# Refining a minibinder against an archaeal inositol monophosphatase

The target is an inositol monophosphatase from Archaea, and the binder is a helical protein of 73 residues.

Target sequence: MWTEILREAAEEARRRVMPLLVGRGIPISGDRLSRLKALLDAEAERAVEEVLKRRSVRAHIVSEEAELQLGGGSETRIVVDPVDGTNNLSRGFPLAAVSIAVSETPLFDGVVAALVMNLFTGEAFWAERGAGARWDGRPIFPSGITSLEDALLSVDVSKVGDVKTLEGLLRRGRHLRQLGSAALSLSLIAAGVLDAYVDLRGLIRVVDVAAGLFILREAGGEIHVLGENLGEVELERDRRLSLIASANPPLMEEILRSLGLDTGR

Starting binder: SSEELERQLRRALYLYKKGRLSPSDFVDRVVYIFNPAESDPEAWDRLLRILKEFNDRDNDPIVNFLIALFKPP

The target site comprises a helical patch at Met18 to Leu20, a loop from Leu21 to Ser29, and a helical stretch carrying Arg32, Arg35, Leu36, Leu39, Leu40 and Arg46.

Each design is compared with the template, meaning the best binder so far, and every replacement is made in the binder. All structures and binding effects here are computed, and would need experiments to confirm them.

## Design 1: P72L

P72L leaves predicted binding unchanged. In the binder's C-terminal tail, proline and leucine alike only graze target Arg35, so the greasier side chain finds little to bury. The template keeps Pro72.

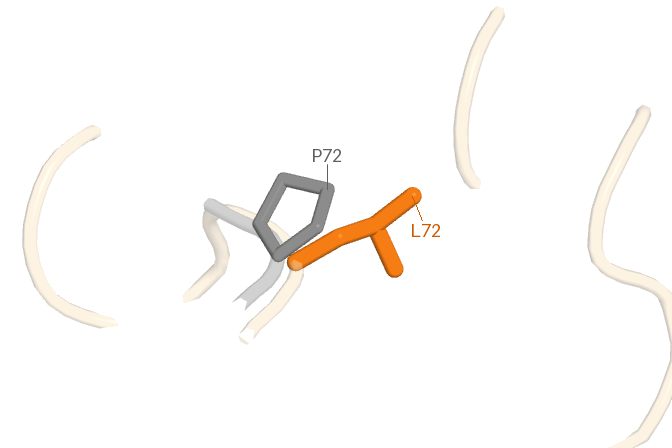
P72L, with no target residue near enough to draw; close-ups show old side chains in gray, new ones in orange and target residues in blue. In every panel, a dashed line is a polar contact in that particular model; the description keeps to bonds found in a majority of the models.

## Design 2: S24N

With S24N, the binder is predicted to bind better. Ser24, in helix 2, rests against target Pro19. Asparagine keeps that contact and adds hydrogen bonds to the target backbone at Met18 and Pro19. Its longer reach probably explains the gain, which comes even though binder Phe70 loses touch with target Arg32. This design becomes the template.

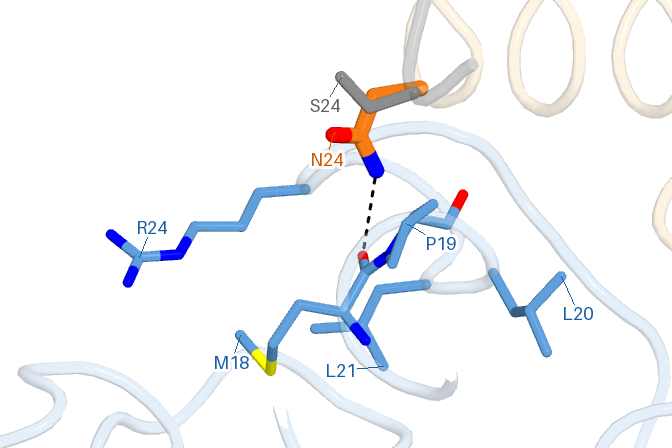
S24N beside target Met18, Pro19, Leu20 and Leu21.

## Design 3: P73N

P73N ranks level with the template. The binder's terminal proline hardly reaches target Arg35, whereas asparagine hydrogen-bonds to it. A bond on an exposed tail competes with water, which may be why it adds nothing evident. Pro73 stays for now.

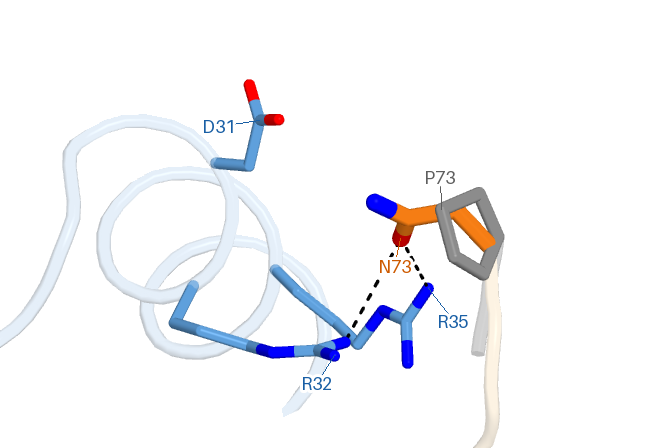
P73N near target Asp31, Arg32 and Arg35.

## Design 4: N35M

N35M is expected to hurt. Binder Asn35, in helix 2, donates a hydrogen bond to the backbone of target Pro27. Methionine's side chain cannot do this and merely brushes target Ile26. Other contacts shift too, but the lost bond is the likeliest cause, and Asn35 is retained.

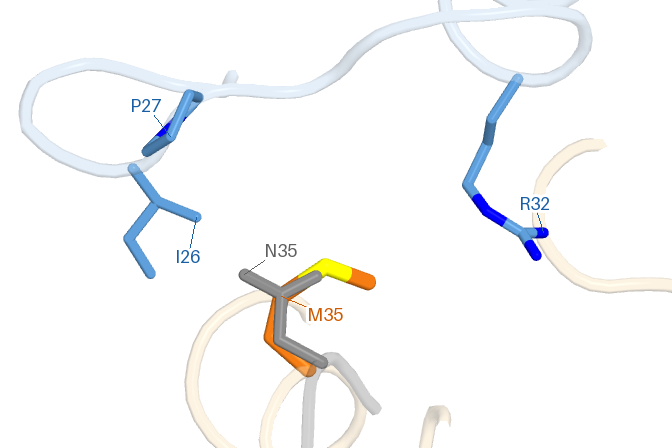
N35M with target Ile26, Pro27 and Arg32.

## Design 5: F65I

Predicted binding is reduced by F65I. From helix 4, binder Phe65 spans a hydrophobic patch of target Leu20, Leu36, Leu39 and Leu40. Isoleucine keeps Leu20 and Leu39 but trades the others for target Glu43, a poor partner for a nonpolar group. The patch seems to need the ring's breadth, and the template keeps it.

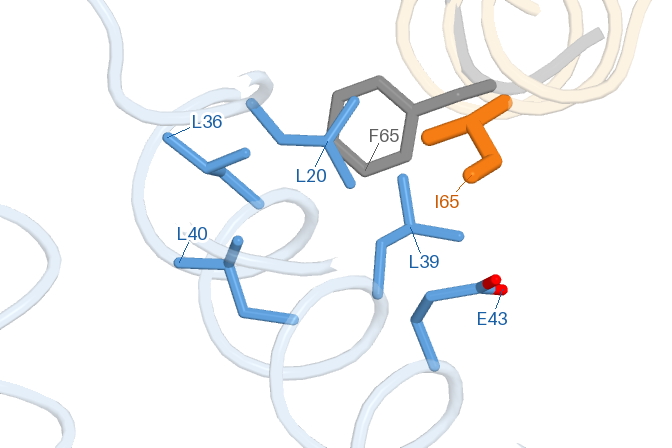
F65I among target Leu20, Leu36, Leu39, Leu40 and Glu43.

## Design 6: P23F, F65V and L69V

Together, P23F, F65V and L69V rank far lower and are dropped. No reliable complex emerges, so only the old contacts offer clues. Binder Pro23 lies against target Pro19, while Phe65 and Leu69 cover the target's leucine patch. Shrinking both to valine plausibly leaves it underfilled, though the bulky Phe23 could also contribute.

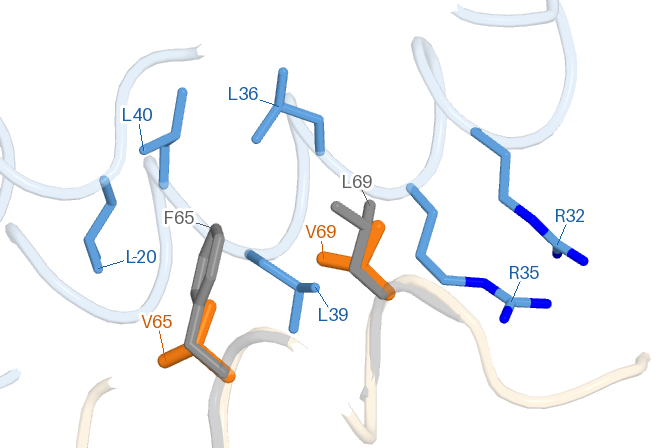
F65V and L69V laid onto the template's pose, facing target Leu20, Leu36, Leu39 and Leu40.

## Design 7: N35Y, F65I and A68T

The combination of N35Y, F65I and A68T is predicted to bind far worse, and is discarded. Its binding geometry is too uncertain to read. It repeats the unfavorable F65I, removes the amide that bonds to target Pro27, and puts a branched residue, less suited to helices, beside target Leu39. The loss exceeds that of F65I alone, but the extra cost cannot be assigned.

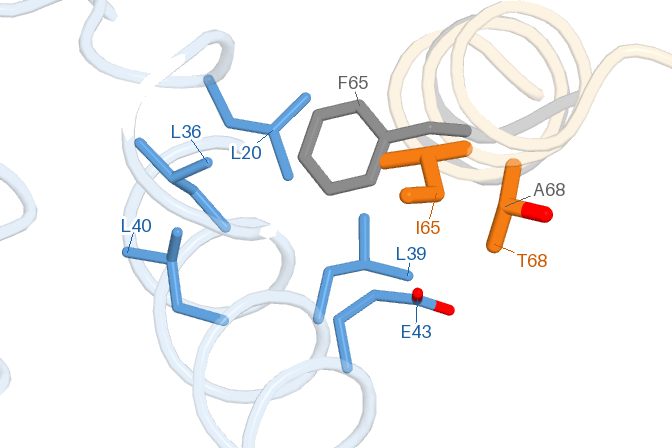
F65I and A68T with target Leu20, Leu36, Leu39 and Leu40.

## Design 8: I62V

I62V makes no appreciable difference to predicted binding. Either side chain reaches target Leu20 from helix 4, and binder Val27 and Tyr32 pick up contacts with the target loop. The extra carbon of isoleucine appears dispensable, but the template stays as it is.

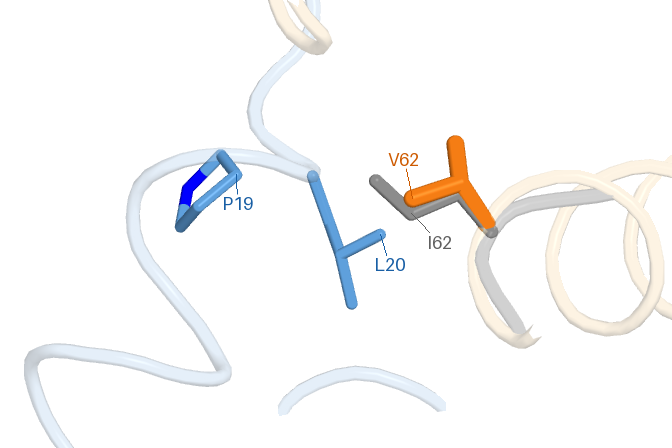
I62V next to target Pro19 and Leu20.

## Design 9: Y32E, W44Y and P73N

Predicted binding improves with Y32E, W44Y and P73N. Binder Tyr32 has no stable contact in the template, whereas Glu32 lies against target Ile26. In helix 3, Trp44 leans on target Arg32, and Tyr44 hydrogen-bonds to it instead. Asn73 again bonds to target Arg35, while binder Leu69 gains a backbone bond to Arg32 and Phe70 regains its contact there.

Better polar pairing with the arginines is a reasonable explanation. P73N alone was neutral, which points toward the other replacements or the combination. All three enter the template.

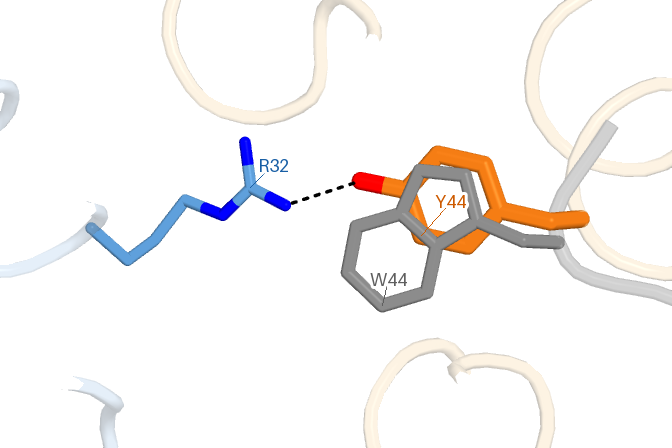
W44Y beside target Arg32.

## Design 10: D28Y, N35M and K71D

D28Y, N35M and K71D are jointly expected to hurt. In helix 2, Tyr28 gives up the aspartate's bond to the backbone of target Gly23, bonding at Arg24 instead and touching Val22 as well as Ile26. Met35 touches target Pro27 without bonding to it, and Asp71 preserves the backbone bond to target Arg35. Binder Phe65 also slips off target Leu40. N35M, unfavorable alone, may account for some of the loss. None is kept.

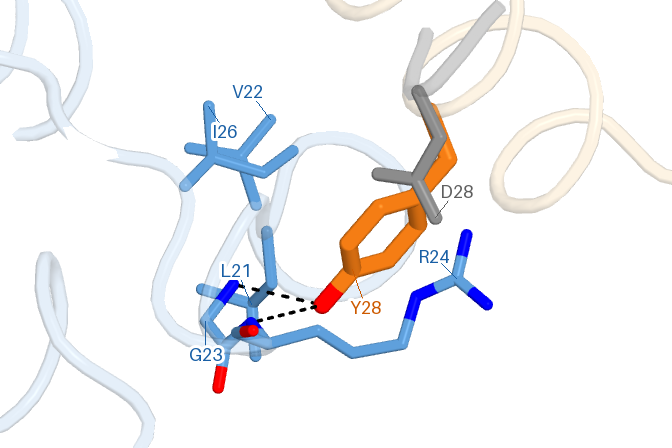
D28Y against target Val22, Gly23, Arg24 and Ile26.

## Design 11: L69K

L69K ranks far lower, and the model finds no convincing way to dock it. Binder Leu69, in helix 4, nestles among target Leu36, Leu39, Arg32 and Arg35, with its backbone bonded to both arginines. Lysine would bring a positive charge into a greasy pocket with a positive rim, a likely double penalty. Leu69 remains.

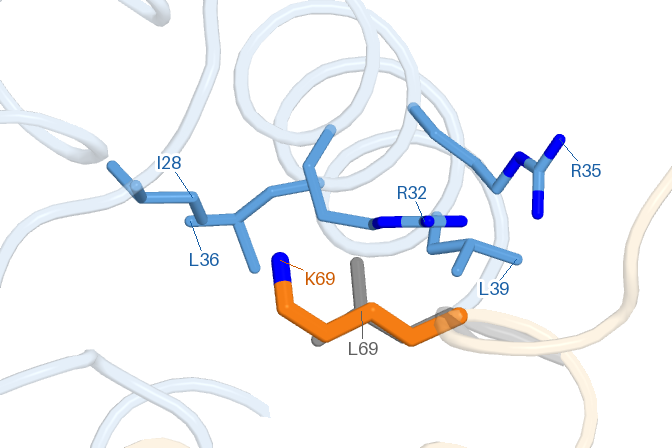
L69K laid onto the template's pose, among target Arg32, Arg35, Leu36 and Leu39.

## Design 12: A68K

A68K is predicted to bind better. Like alanine, this helix 4 lysine touches target Leu39 and bonds through its backbone to target Arg35. Its long aliphatic stem may cover Leu39 more fully, but its charge approaches the similarly charged target Arg46, so the contacts do not clearly explain the gain. Lys68 joins the template.

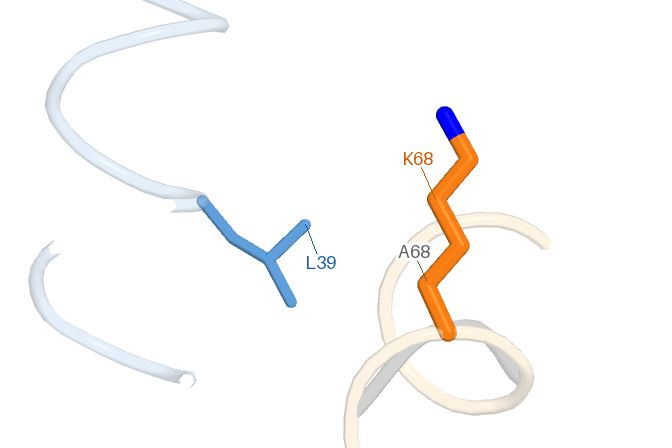
A68K alongside target Leu39.

## Design 13: S22A, D28T and K71P

With S22A, D28T and K71P, predicted binding is about the same. Binder position 22 stays clear of the target. Thr28 keeps the bond to target Gly23 and the contact with Ile26, and sits snugly against Gly23. Pro71 touches target Arg35 but loses the backbone bond to it, as does binder Leu69, and Tyr44 lets go of target Arg32. Gains and losses may cancel, and the template is unchanged.

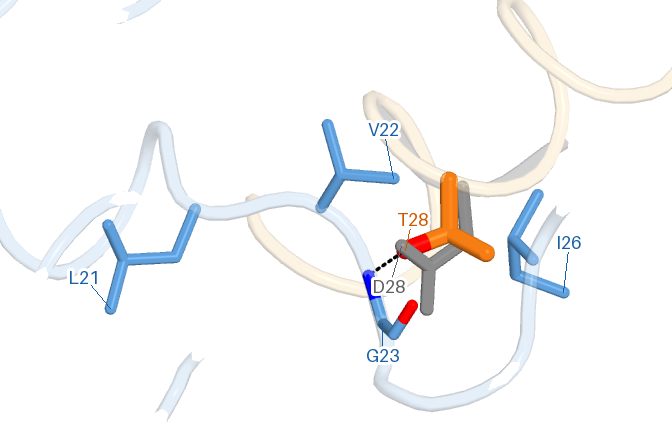
D28T with target Leu21, Val22, Gly23 and Ile26.

## Design 14: K68W

K68W is expected to hurt greatly. Locally it looks attractive: tryptophan keeps the backbone bond, lies against target Arg35 and Leu39, and removes the charge near Arg46. However, binder Val27 and Ile62 lose target Leu20, and Phe65 loses Leu40. The rigid indole may wedge the binder away from the leucine patch, so Lys68 stays.

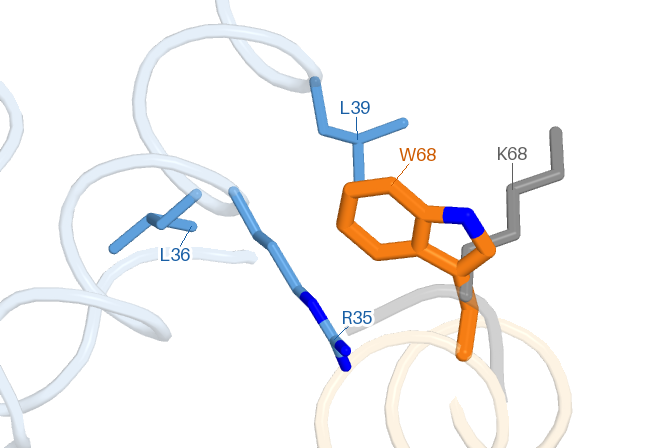
K68W near target Arg35, Leu36 and Leu39.

## Design 15: V31S, K68R and K71Y

A design carrying V31S, K68R and K71Y ranks far lower and is set aside. Binder Val31, in helix 2, fits against target Val22 and Ile26, which the small, polar serine scarcely reaches. Arg68 reproduces the lysine's contacts, including its nearness to target Arg46. Tyr71 adds a backbone bond to target Arg32, while binder Leu69 loses packing against Arg35. Weaker hydrophobic contact is a plausible cause, though no replacement is tested alone.

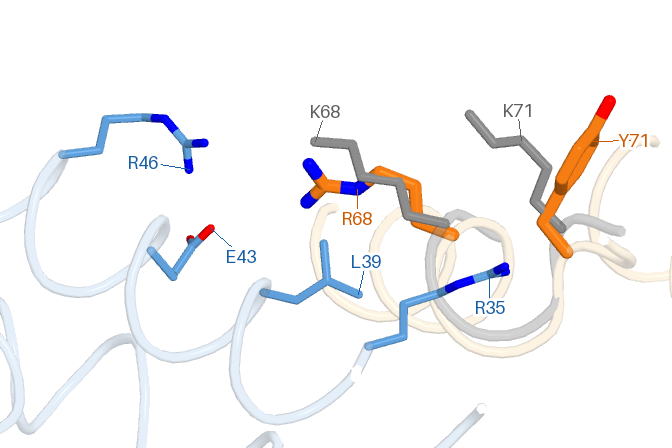
K68R and K71Y with target Arg35, Leu39, Glu43 and Arg46.

## Design 16: Y14A, F26L and D28T

Y14A, F26L and D28T together are expected to help. Binder positions 14, in helix 1, and 26, in helix 2, make no lasting target contact before or after. Thr28 again hugs target Gly23 and keeps its bond there. Binder Asn24 gains bonds to the target backbone at Pro19 and Leu21, and Val27 reaches target Val22, although Val31 loses Ile26.

D28T was also part of a neutral design, so it cannot simply take the credit. The other replacements may adjust how helix 2 sits. All three are kept.

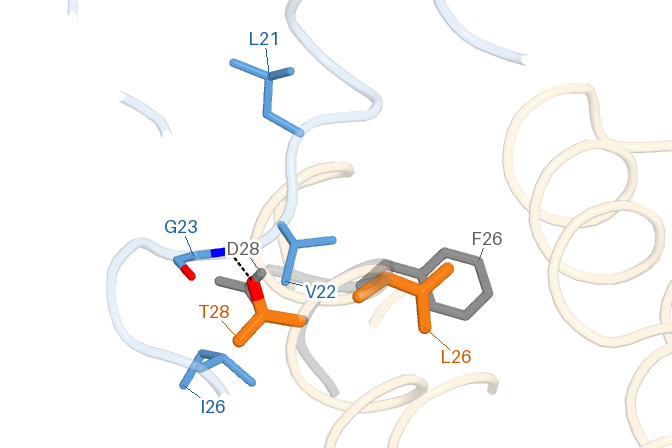
D28T and F26L, shown with target Leu21, Val22, Gly23 and Ile26.

## What this target wants from a binder

Design 16 is the best overall, with a confidently modelled interface, and is predicted to bind far better than the starting binder. It carries Y14A, S24N, F26L, D28T, Y32E, W44Y, A68K and P73N.

Final binder: SSEELERQLRRALALYKKGRLSPNDLVTRVVEIFNPAESDPEAYDRLLRILKEFNDRDNDPIVNFLIKLFKPN

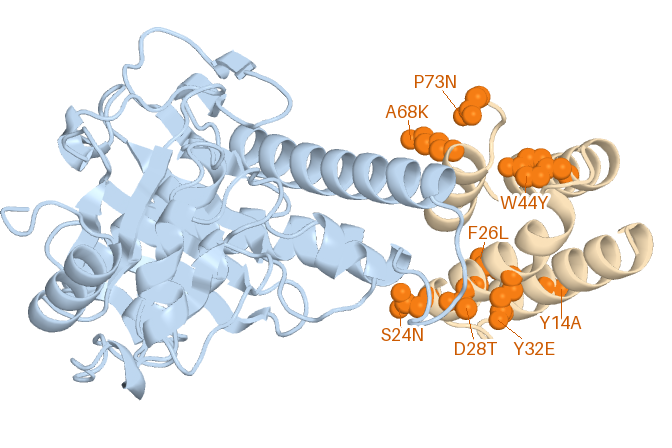
The final complex, with the target in pale blue, the binder in pale orange and side chains that differ from the start as orange spheres.

The predictions favor a hydrophobic center on binder helix 4, with a broad aromatic ring at 65 and leucine at 69 covering the target's leucine patch. Beside them, position 68 does best with flexible lysine among the residues tried.

Along helix 2, they favor polar side chains that reach the target backbone: Asn24 for Met18, Pro19 and Leu21, and Asn35 for Pro27. Threonine or aspartate at 28 bonds to target Gly23, while binder Val27 and Val31 supply nonpolar contact with target Val22. Target Arg32 and Arg35 are met by binder Glu38, Tyr44, Asn73 and the backbone around the end of helix 4.

The predictions argue against a smaller side chain at binder position 65, positive charge at 69, a bulky ring at 68 and loss of the amide at 35. Positions 62, 72 and 73 tolerate the replacements tried. A new contact is best judged by what happens across the whole interface, since it can come at the cost of others.